Side-chain swaps in a minibinder against FabZ

Target, the 3-hydroxyacyl-ACP dehydratase FabZ from Bacillales: MRLSSNEVRSLLPQDYPFVFVDSVLDYEIHDHITCLKNVSFNEWFFPGHFPDNPVFPGILLIEGMCQSIILLNKLSMGKTEDAKKKIFLFTAIKKARFLDTVKPGDQVIYKCRFIRLIDHAIFAEAEAMVGDKVVAKAEIHGCMSD

Starting binder, 75 residues: GDSKKIIARFLSKFKYGKYNVTVTINIKSADPDENEYDYEVTITATSDEDDEEERREALKAGRELAILILMELIQ

Co-folded model of the target and the binder:
């Protein structure tokens, strides 16, 4: 099951320039999601990160994981008016590791999976991959607002 | 757990509309041998006058600031 860039943007509460998922490649509601981010040299942060050495910021890989988890949660809740009004507020990024760099021209694949869902709390594990390499990984904790 | 050492603490405050926004970031060593860290982020927005939509936007702005702060700390 796939989502286009327009569908992704319609589901995410974030707006330009803080959208870091281009599309959804596959998902299973209540379980896992696989997302894509194409990394372009034109990204707004590259002039400052870093001059003459463009590197995709590690925290923005984590944000892409968070946005992938938001997408999975909203897809799992279905298309109700209540689902669109809820906000995901992350509280912790646990066991974060940055294993390799991401550069312009790379395609990042986010693979995210729910560990645990309790009432308003979400616990998920996530990886970012370029080709066969895991470039970042973390465990994301957060909650949906009322 | 609670035995993890706090490596750094950042506090930032700004105003968004009628809301005072506070962003707190604690960085803890989860496993220094694996270059593994925990990032605890607290964002609050308070005002004398409530406006749920403006508060939501204030919290989004706080979250964006937290990301920008962390960009300076993480490659």
């Amino acid at each position: 099951m796939r989502l286009s860039s327009n569908e992704v943007r319609s589901l995410l509460p974030q707006d330009y320039p803080f959208v870091f998922v281009d599309s959804v490649l596959d998902y299973e509601i209540h379980d896992h999601i696989t997302c894509l981010k194409n990394v372009s040299f034109n990204e707004w942060f590259f002039p400052g990160h870093f001059p003459d050495n463009p590197v995709f910021p590690g925290i923005l890989l984590i944000e892409g994981m968070c946005q992938s988890i938001i997408l999975l949660n909203k897809l799992s809740m279905g298309k109700t008016e209540d689902a669109k009004k809820k906000i995901f507020l992350f509280t912790a990024i646990k066991k974060a590791r940055f294993l390799d760099t991401v550069k312009p021209g790379d395609q990042v694949i986010y693979k995210c999976r729910f560990i645990r869902l309790i009432d308003h709390a979400i616990f998920a594990e996530a990886e970012a991959m370029v080709g066969d390499k895991v470039v970042a990984k973390a465990e994301i904790h957060g909650c949906m607002s009322d | 757990g609670d035995s993890k050492k706090i490596i750094a603490r950042f506090l930032s405050k700004f105003k968004y509309g009628k809301y005072n926004v506070t962003v707190t970031i604690n960085i803890k060593s989860a496993d220094p041998d694996e270059n593994e860290y925990d990032y605890e982020v607290t964002i609050t927005a308070t005002s004398d006058e409530d406006d749920e939509e403006e508060r939501r936007e204030a919290l989004k702005a706080g979250r964006e600031l937290a990301i920008l702060i962390l960009m300076e700390l993480i490659q």

The site had two parts. The binder's third strand paired with a target strand running from T91 to R97, while the binder's helix lay across a largely hydrophobic patch that included the target's F18, W44, I59 and F90, along with its acidic E63. All structures and binding effects here came from computation, not measurement. Each design was built on, and compared with, the best one so far, which I call the parent sequence.

A quick pass on Y39→E suggested that it hurt binding. The binder's Y39 had made a backbone hydrogen bond with the target's I93 and rested against that residue and A96. The variant could not be placed reliably, perhaps because a carboxylate is costly to bury among such nonpolar neighbours.

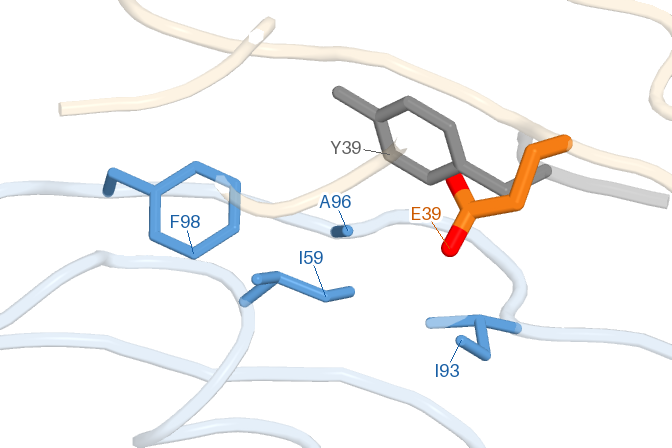
Y39→E laid onto the parent's pose near target I59, I93, A96 and F98, with the old side chain gray, the new one orange and target residues blue. Only one of the repeated predictions is pictured each time, with dashes for its possible hydrogen bonds; the description keeps to bonds found in a majority of the models.

With E34→D/D38→I/R63→F/Q75→H included, the binder was predicted to underperform the parent sequence. Binder E34, D38 and R63 had formed salt bridges with the target's R97, K94 and E63, respectively, and Q75 had a backbone bond to target G58. Disturbing those charge pairs together may have been too much, but no trustworthy pose emerged to check.

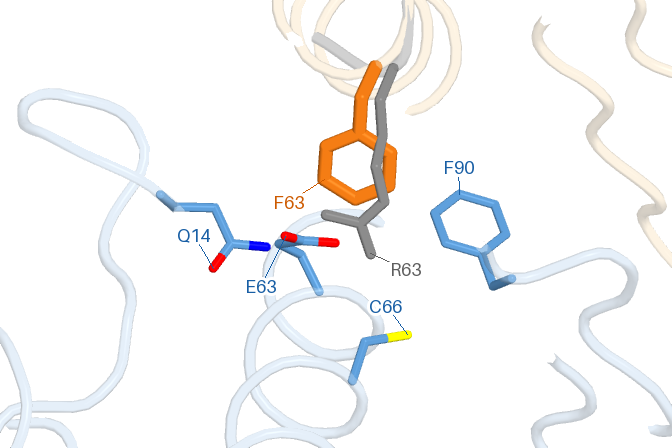
R63→F laid onto the parent's pose near target Q14, E63, C66 and F90.

The N35→G variant was expected to bind more weakly than the parent sequence. Binder N35 had only grazed the target's A96 and R97, so lost contacts hardly explained it. The variant's placement was uncertain, and my guess is that glycine loosened the start of the pairing strand.

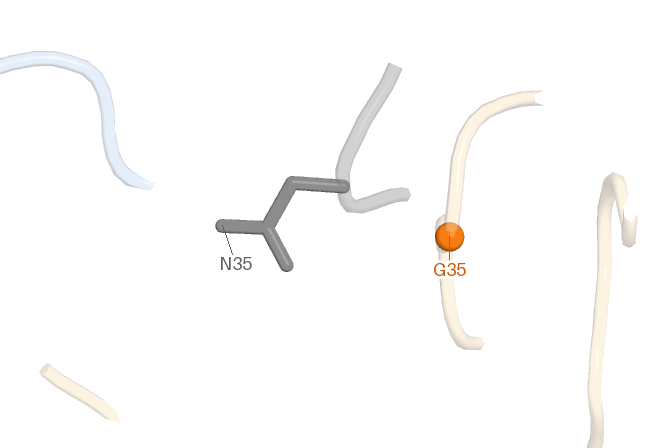
N35→G laid onto the parent's pose, with no target residue close enough to draw.

Here's what Y39→V did in the model: it raised affinity by a large margin. Valine kept the backbone bond and side-chain contact with target I93 but no longer reached A96. Binder Y37 now settled against the target's F98, although D38 lost its salt bridge to target K94. Valine favors strands and, unlike glutamate, is nonpolar, so it probably seated this strand better than the bulky tyrosine had. This became the parent sequence.

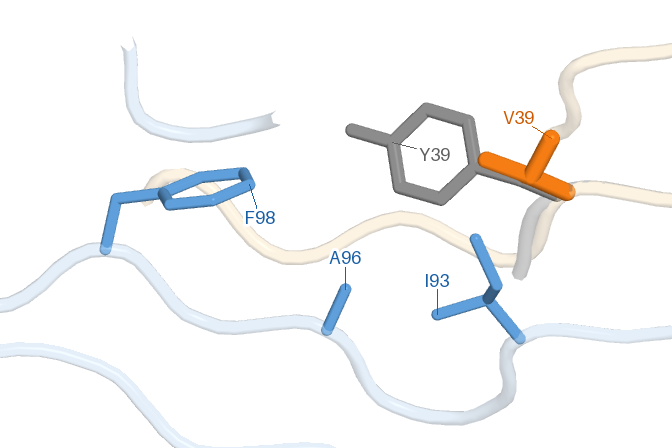
Y39→V with target I93, A96 and F98.

N35→D/D38→V/R63→A/I67→R seemed, in the prediction, to hurt binding badly, and it gave no dependable pose. In the parent, binder R63 had paired with the target's E63 and leaned on F90, while I67 touched target F18 and E63. Stripping one helix side chain and charging the other plausibly spoiled that face, though the strand swaps beside target F98 and K94 could have contributed.

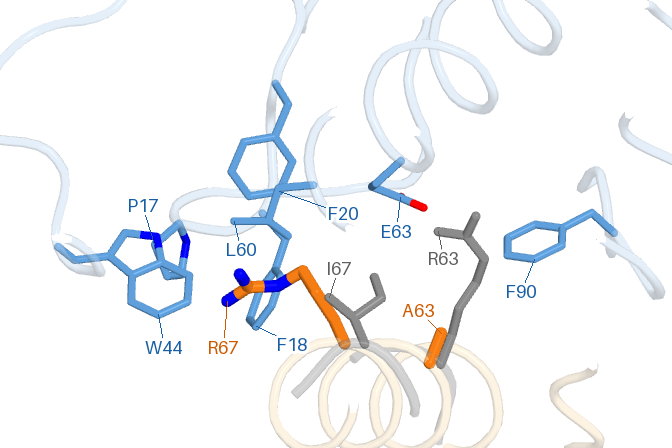
R63→A/I67→R laid onto the parent's pose near target F18, W44, L60, E63 and F90.

As long as E64→V was included, the modelled binder fell short of the parent sequence. Valine still touched the target's F18, but binder L68 came off target W44, V39 came off target I93, and K60 lost its salt bridge to target D15. New contacts with the target's I87 and F90 evidently did not compensate. A β-branched residue is a poor helix former and may have shifted the helix.

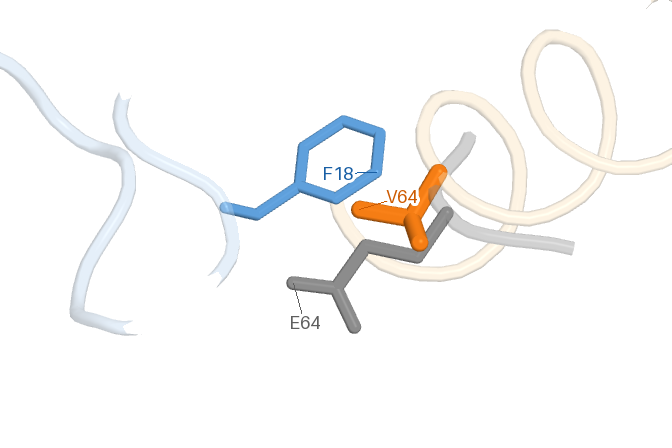
E64→V with target F18.

The E36→W/D38→E variant was predicted to bind far more weakly than the parent sequence. Binder E36 had lain along the target's K95 and R97, and D38 had touched K94 and hydrogen-bonded to the K95 backbone. A large ring might fit that basic stretch poorly, and glutamate might overshoot the backbone bond, but the pose was too uncertain to say.

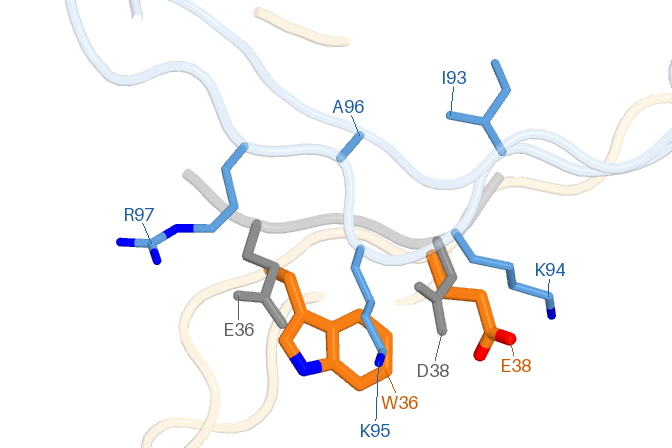
E36→W/D38→E laid onto the parent's pose along target I93 to R97.

What I6→V/N35→R/D38→S/V39→A did was lower the computed affinity. Binder position 6 stayed off the interface, R35 added packing against target F98, and S38 kept the bond to the target's K95 backbone while losing touch with K94. Binder A39 held its backbone pairing but was too short to rest on target I93, and L68 and M71 both left target W44. I suspect the alanine, though it was never tried alone.

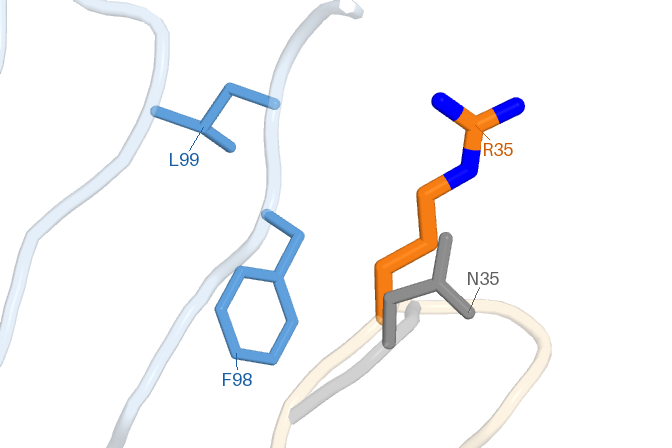
N35→R with target F98 and L99.

A quick calculation on E40→I/E64→D pointed to weaker binding. Binder position 40 traded a salt bridge with the target's K94 for nonpolar contact with A92. The shorter D64 still met target F18, but binder I67 slipped off that ring and L68 left target W44. Either the lost charge pair or aspartate's poor fit in a helix could have been responsible.

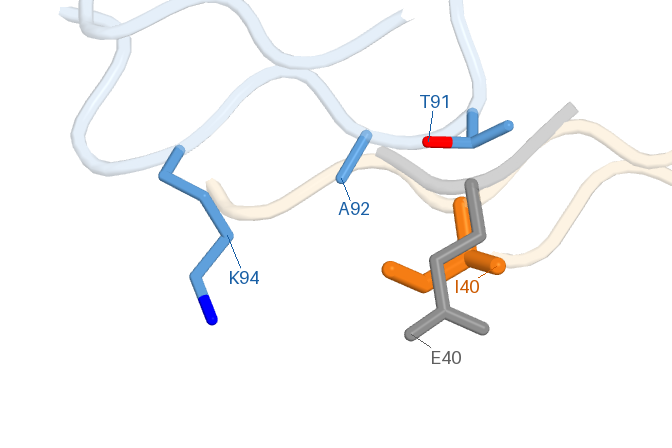
E40→I with target T91, A92 and K94.

Carrying Y37→V/R63→N/E64→L/Q75→Y, the binder was expected to trail the parent sequence by a long way. Binder V37 kept its backbone pairing but lost the ring contact with target F98. Binder N63 lay on the target's L89 and F90 without the salt bridge to E63, L64 stayed on target F18, and Y75 only brushed target F50, which glutamine had packed against. The damage could have come from several places.

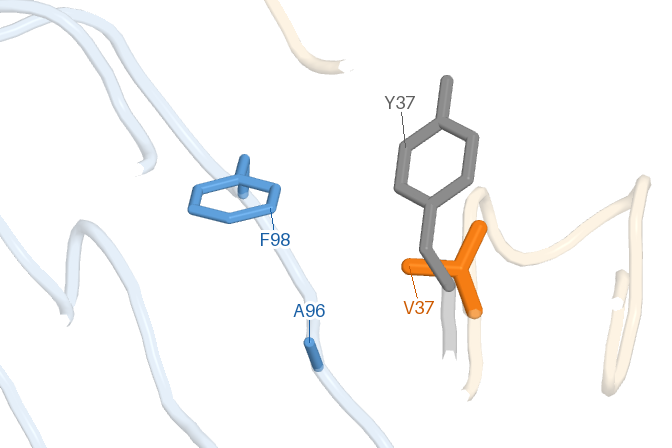
Y37→V with target A96 and F98.

The A8→E/K18→N/N35→R/K60→L variant came out with stronger predicted binding than the parent sequence. Binder positions 8 and 18 had no lasting target contact. R35 kept the backbone pairing with target F98 and added both packing and a further hydrogen bond to its backbone. Binder L60 exchanged the salt bridge to target D15 for contact with Q14, and L59 and I67 picked up the target's L89 and F90, although V39 left target I93 and L68 left target W44. The arginine and leucine were the likeliest contributors, but neither was isolated. All four swaps went into the new parent sequence.

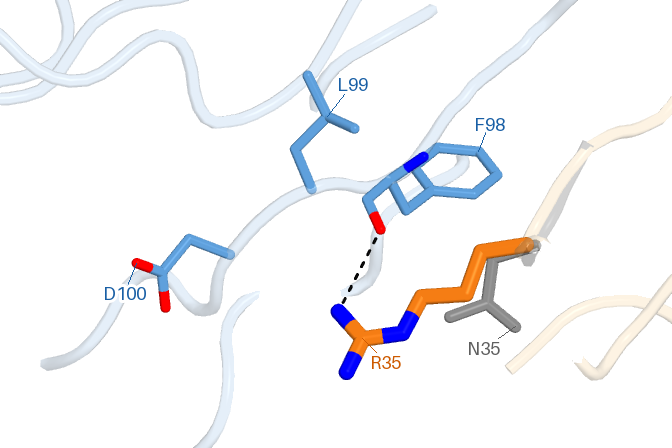
N35→R with target F98, L99 and D100.

Here's what E40→A/R63→H did to the computed affinity: it left it about unchanged. Binder E40 had only skimmed the target in this parent, so alanine had little to lose. Binder H63 replaced the salt bridge to target E63 with a hydrogen bond and lay against the target's L89 and F90, suggesting that a full positive charge was dispensable. The parent sequence stayed as it was.

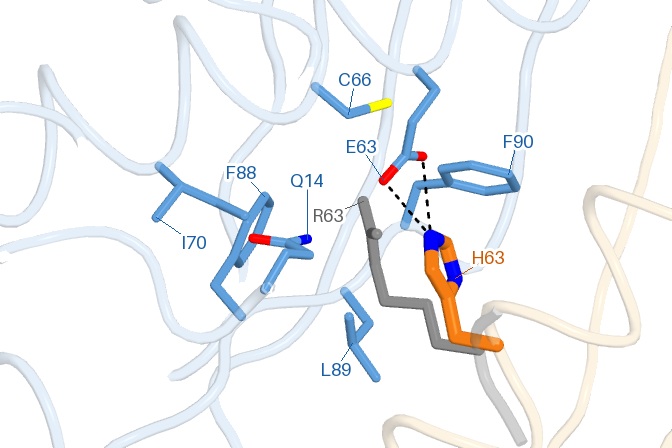
R63→H with target E63, F88, L89 and F90.

E36→S/V41→Y appeared to hurt binding in the model. Binder Y41 spread from the target's F90 onto T91 and I93, but S36 largely gave up glutamate's packing along target K95 and R97. Binder R35 also lost its backbone pairing with target F98. Extra bulk at one end of the strand apparently did not make up for a looser hold at the other.

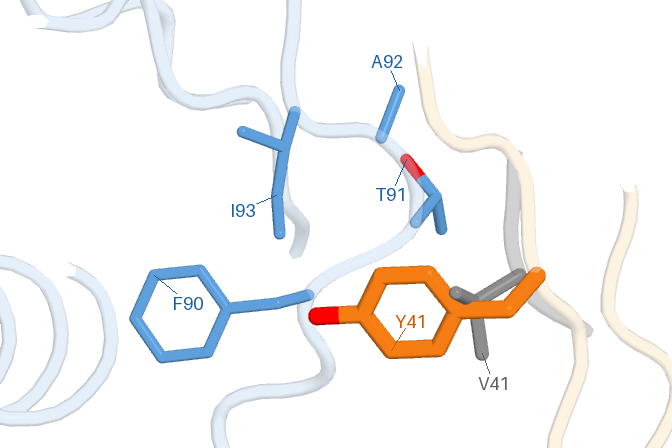
V41→Y with target F90, T91, A92 and I93.

With R35→K/Y37→F/R63→N/Q75→M in place, the binder was predicted to track the parent sequence closely. Binder K35 lost arginine's bonds to target F98, and M75 lost a backbone bond to target H49. Meanwhile binder F37 nestled among the target's I59, A96 and F98, and N63 hydrogen-bonded to the target's F90 backbone in place of the E63 salt bridge. Gains and losses may have cancelled, and nothing was carried forward.

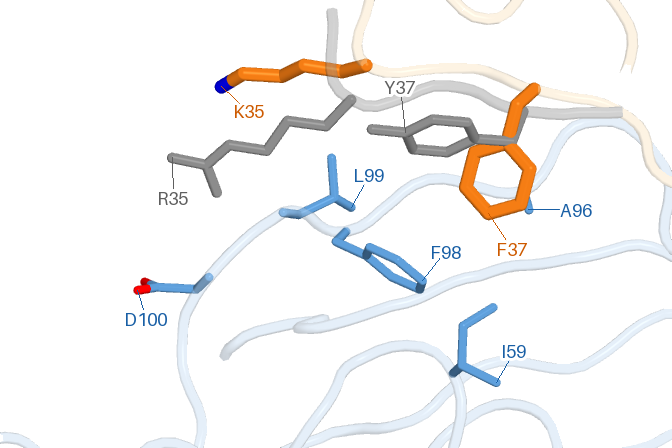
Y37→F/R35→K with target I59, A96, F98 and D100.

The R63→M/E64→D variant presumably bound more weakly than the parent sequence, going by the prediction. Binder M63 covered the target's L89 and F90 but could not replace arginine's polar bonds to target E63 and the F88 backbone. Binder D64 still touched target F18. Since that aspartate had also appeared in an earlier weaker design, methionine could not take the blame alone.

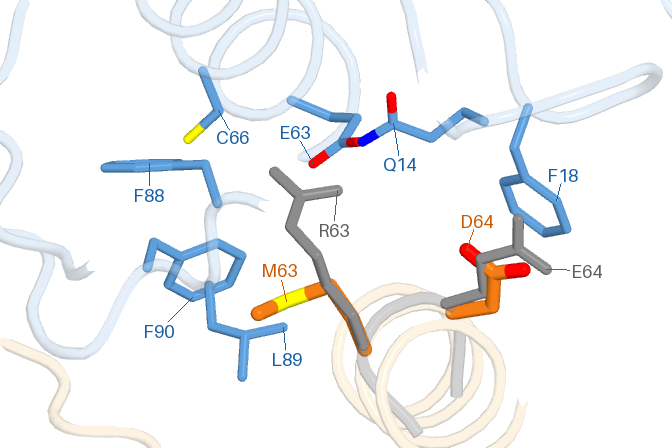
R63→M/E64→D with target F18, E63, L89 and F90.

As for R56→M/E64→S, it lowered the modelled affinity sharply. Binder M56 rested on the target's K85 and I87 just as arginine had, whereas S64 scarcely reached target F18. Binder L60 moved off target Q14 toward P13 and I87, and R63 lost its bond to the target's F88 backbone. Leaving F18 less covered probably mattered, but the contacts did not fully explain so large a drop.

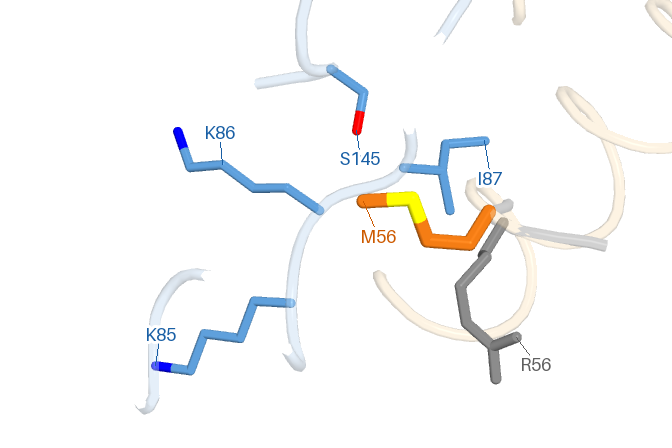
R56→M with target K85, K86, I87 and S145.

A quick pass on V41→I/R63→H predicted a roughly binding-neutral result. Binder I41 kept the backbone bond to target T91 but lost contact with F90, and H63 again hydrogen-bonded to the target's E63 while lying on F90. Binder R35 lost its bonds to target F98 without an evident net cost. The parent sequence was retained.

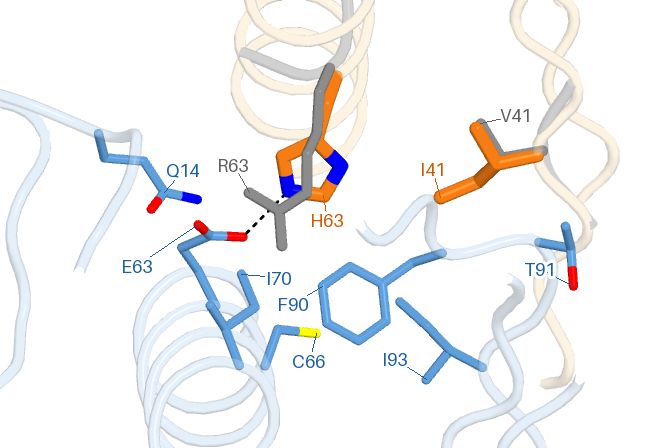
R63→H/V41→I with target E63, F90, T91 and I93.

With D38→S/R63→W included, the binder was expected to outbind the parent sequence. Binder S38 preserved aspartate's contact with target K94 and its bond to the K95 backbone. Binder W63 hydrogen-bonded to the target's E63 and stretched across F90 to I93. Binder V41 and I67 came off target F90, while L59 and L60 gained target I87 and P13. An indole offers both a donor and a broad nonpolar face, which would suit this spot, although the serine's share remained unknown. Both swaps were kept.

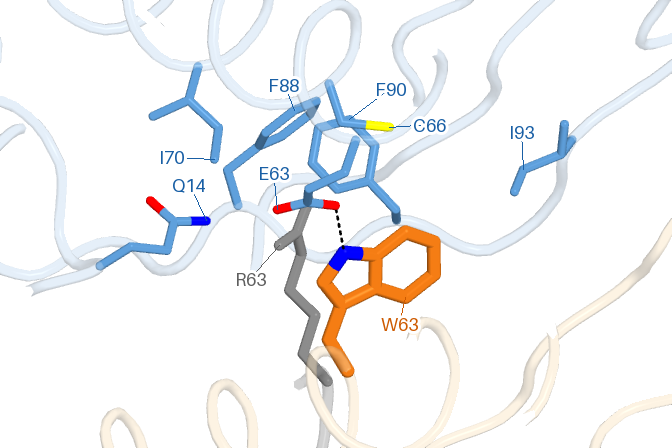
R63→W with target E63, C66, F90 and I93.

That design was the best overall, with a confidently modelled interface and far stronger predicted binding than the start. It carried A8→E/K18→N/N35→R/D38→S/Y39→V/K60→L/R63→W.

Final binder: GDSKKIIERFLSKFKYGNYNVTVTINIKSADPDEREYSVEVTITATSDEDDEEERREALLAGWELAILILMELIQ

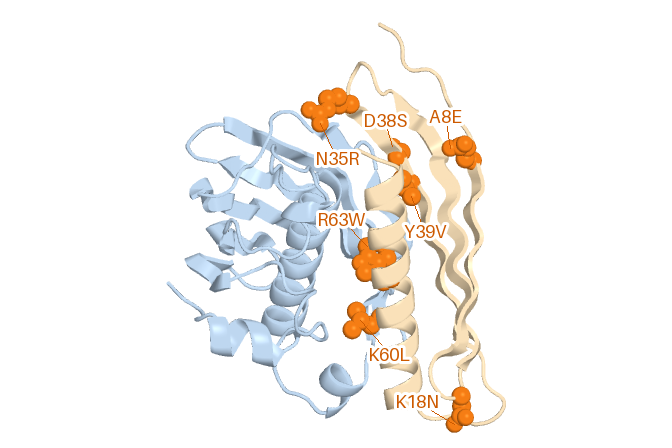
The final complex, with the target pale blue, the binder pale orange and the side chains that differ from the start as orange spheres.

For this target, the predictions favored a binder strand, positions 35 to 41, paired backbone to backbone with the target's T91 to F98. The clearest preference was at binder 39, where compact, nonpolar valine beat tyrosine by a wide margin and glutamate did worse than tyrosine. The better designs also had arginine at 35 and an aromatic ring at 37 against target F98, serine or aspartate at 38 bonding to the target's K95 backbone, and glutamates at 34 and 36 beside target R97.

On the binder's helix, the predictions favored leucine at 60 against target P13 and Q14, glutamate at 64 against target F18, and nonpolar residues at 67, 68, 70 and 71 over the patch around target F18, W44 and I59. Binder 63 seemed best served by a side chain that could both donate a hydrogen bond to target E63 and cover F90, with tryptophan in the best design, though this position was never changed alone. The swaps to avoid were glycine at 35, glutamate at 39 and valine at 64, each unfavorable by itself. More tentatively, the predictions argued against replacing binder E36 or E64 at all, since every design that did so fell behind its parent.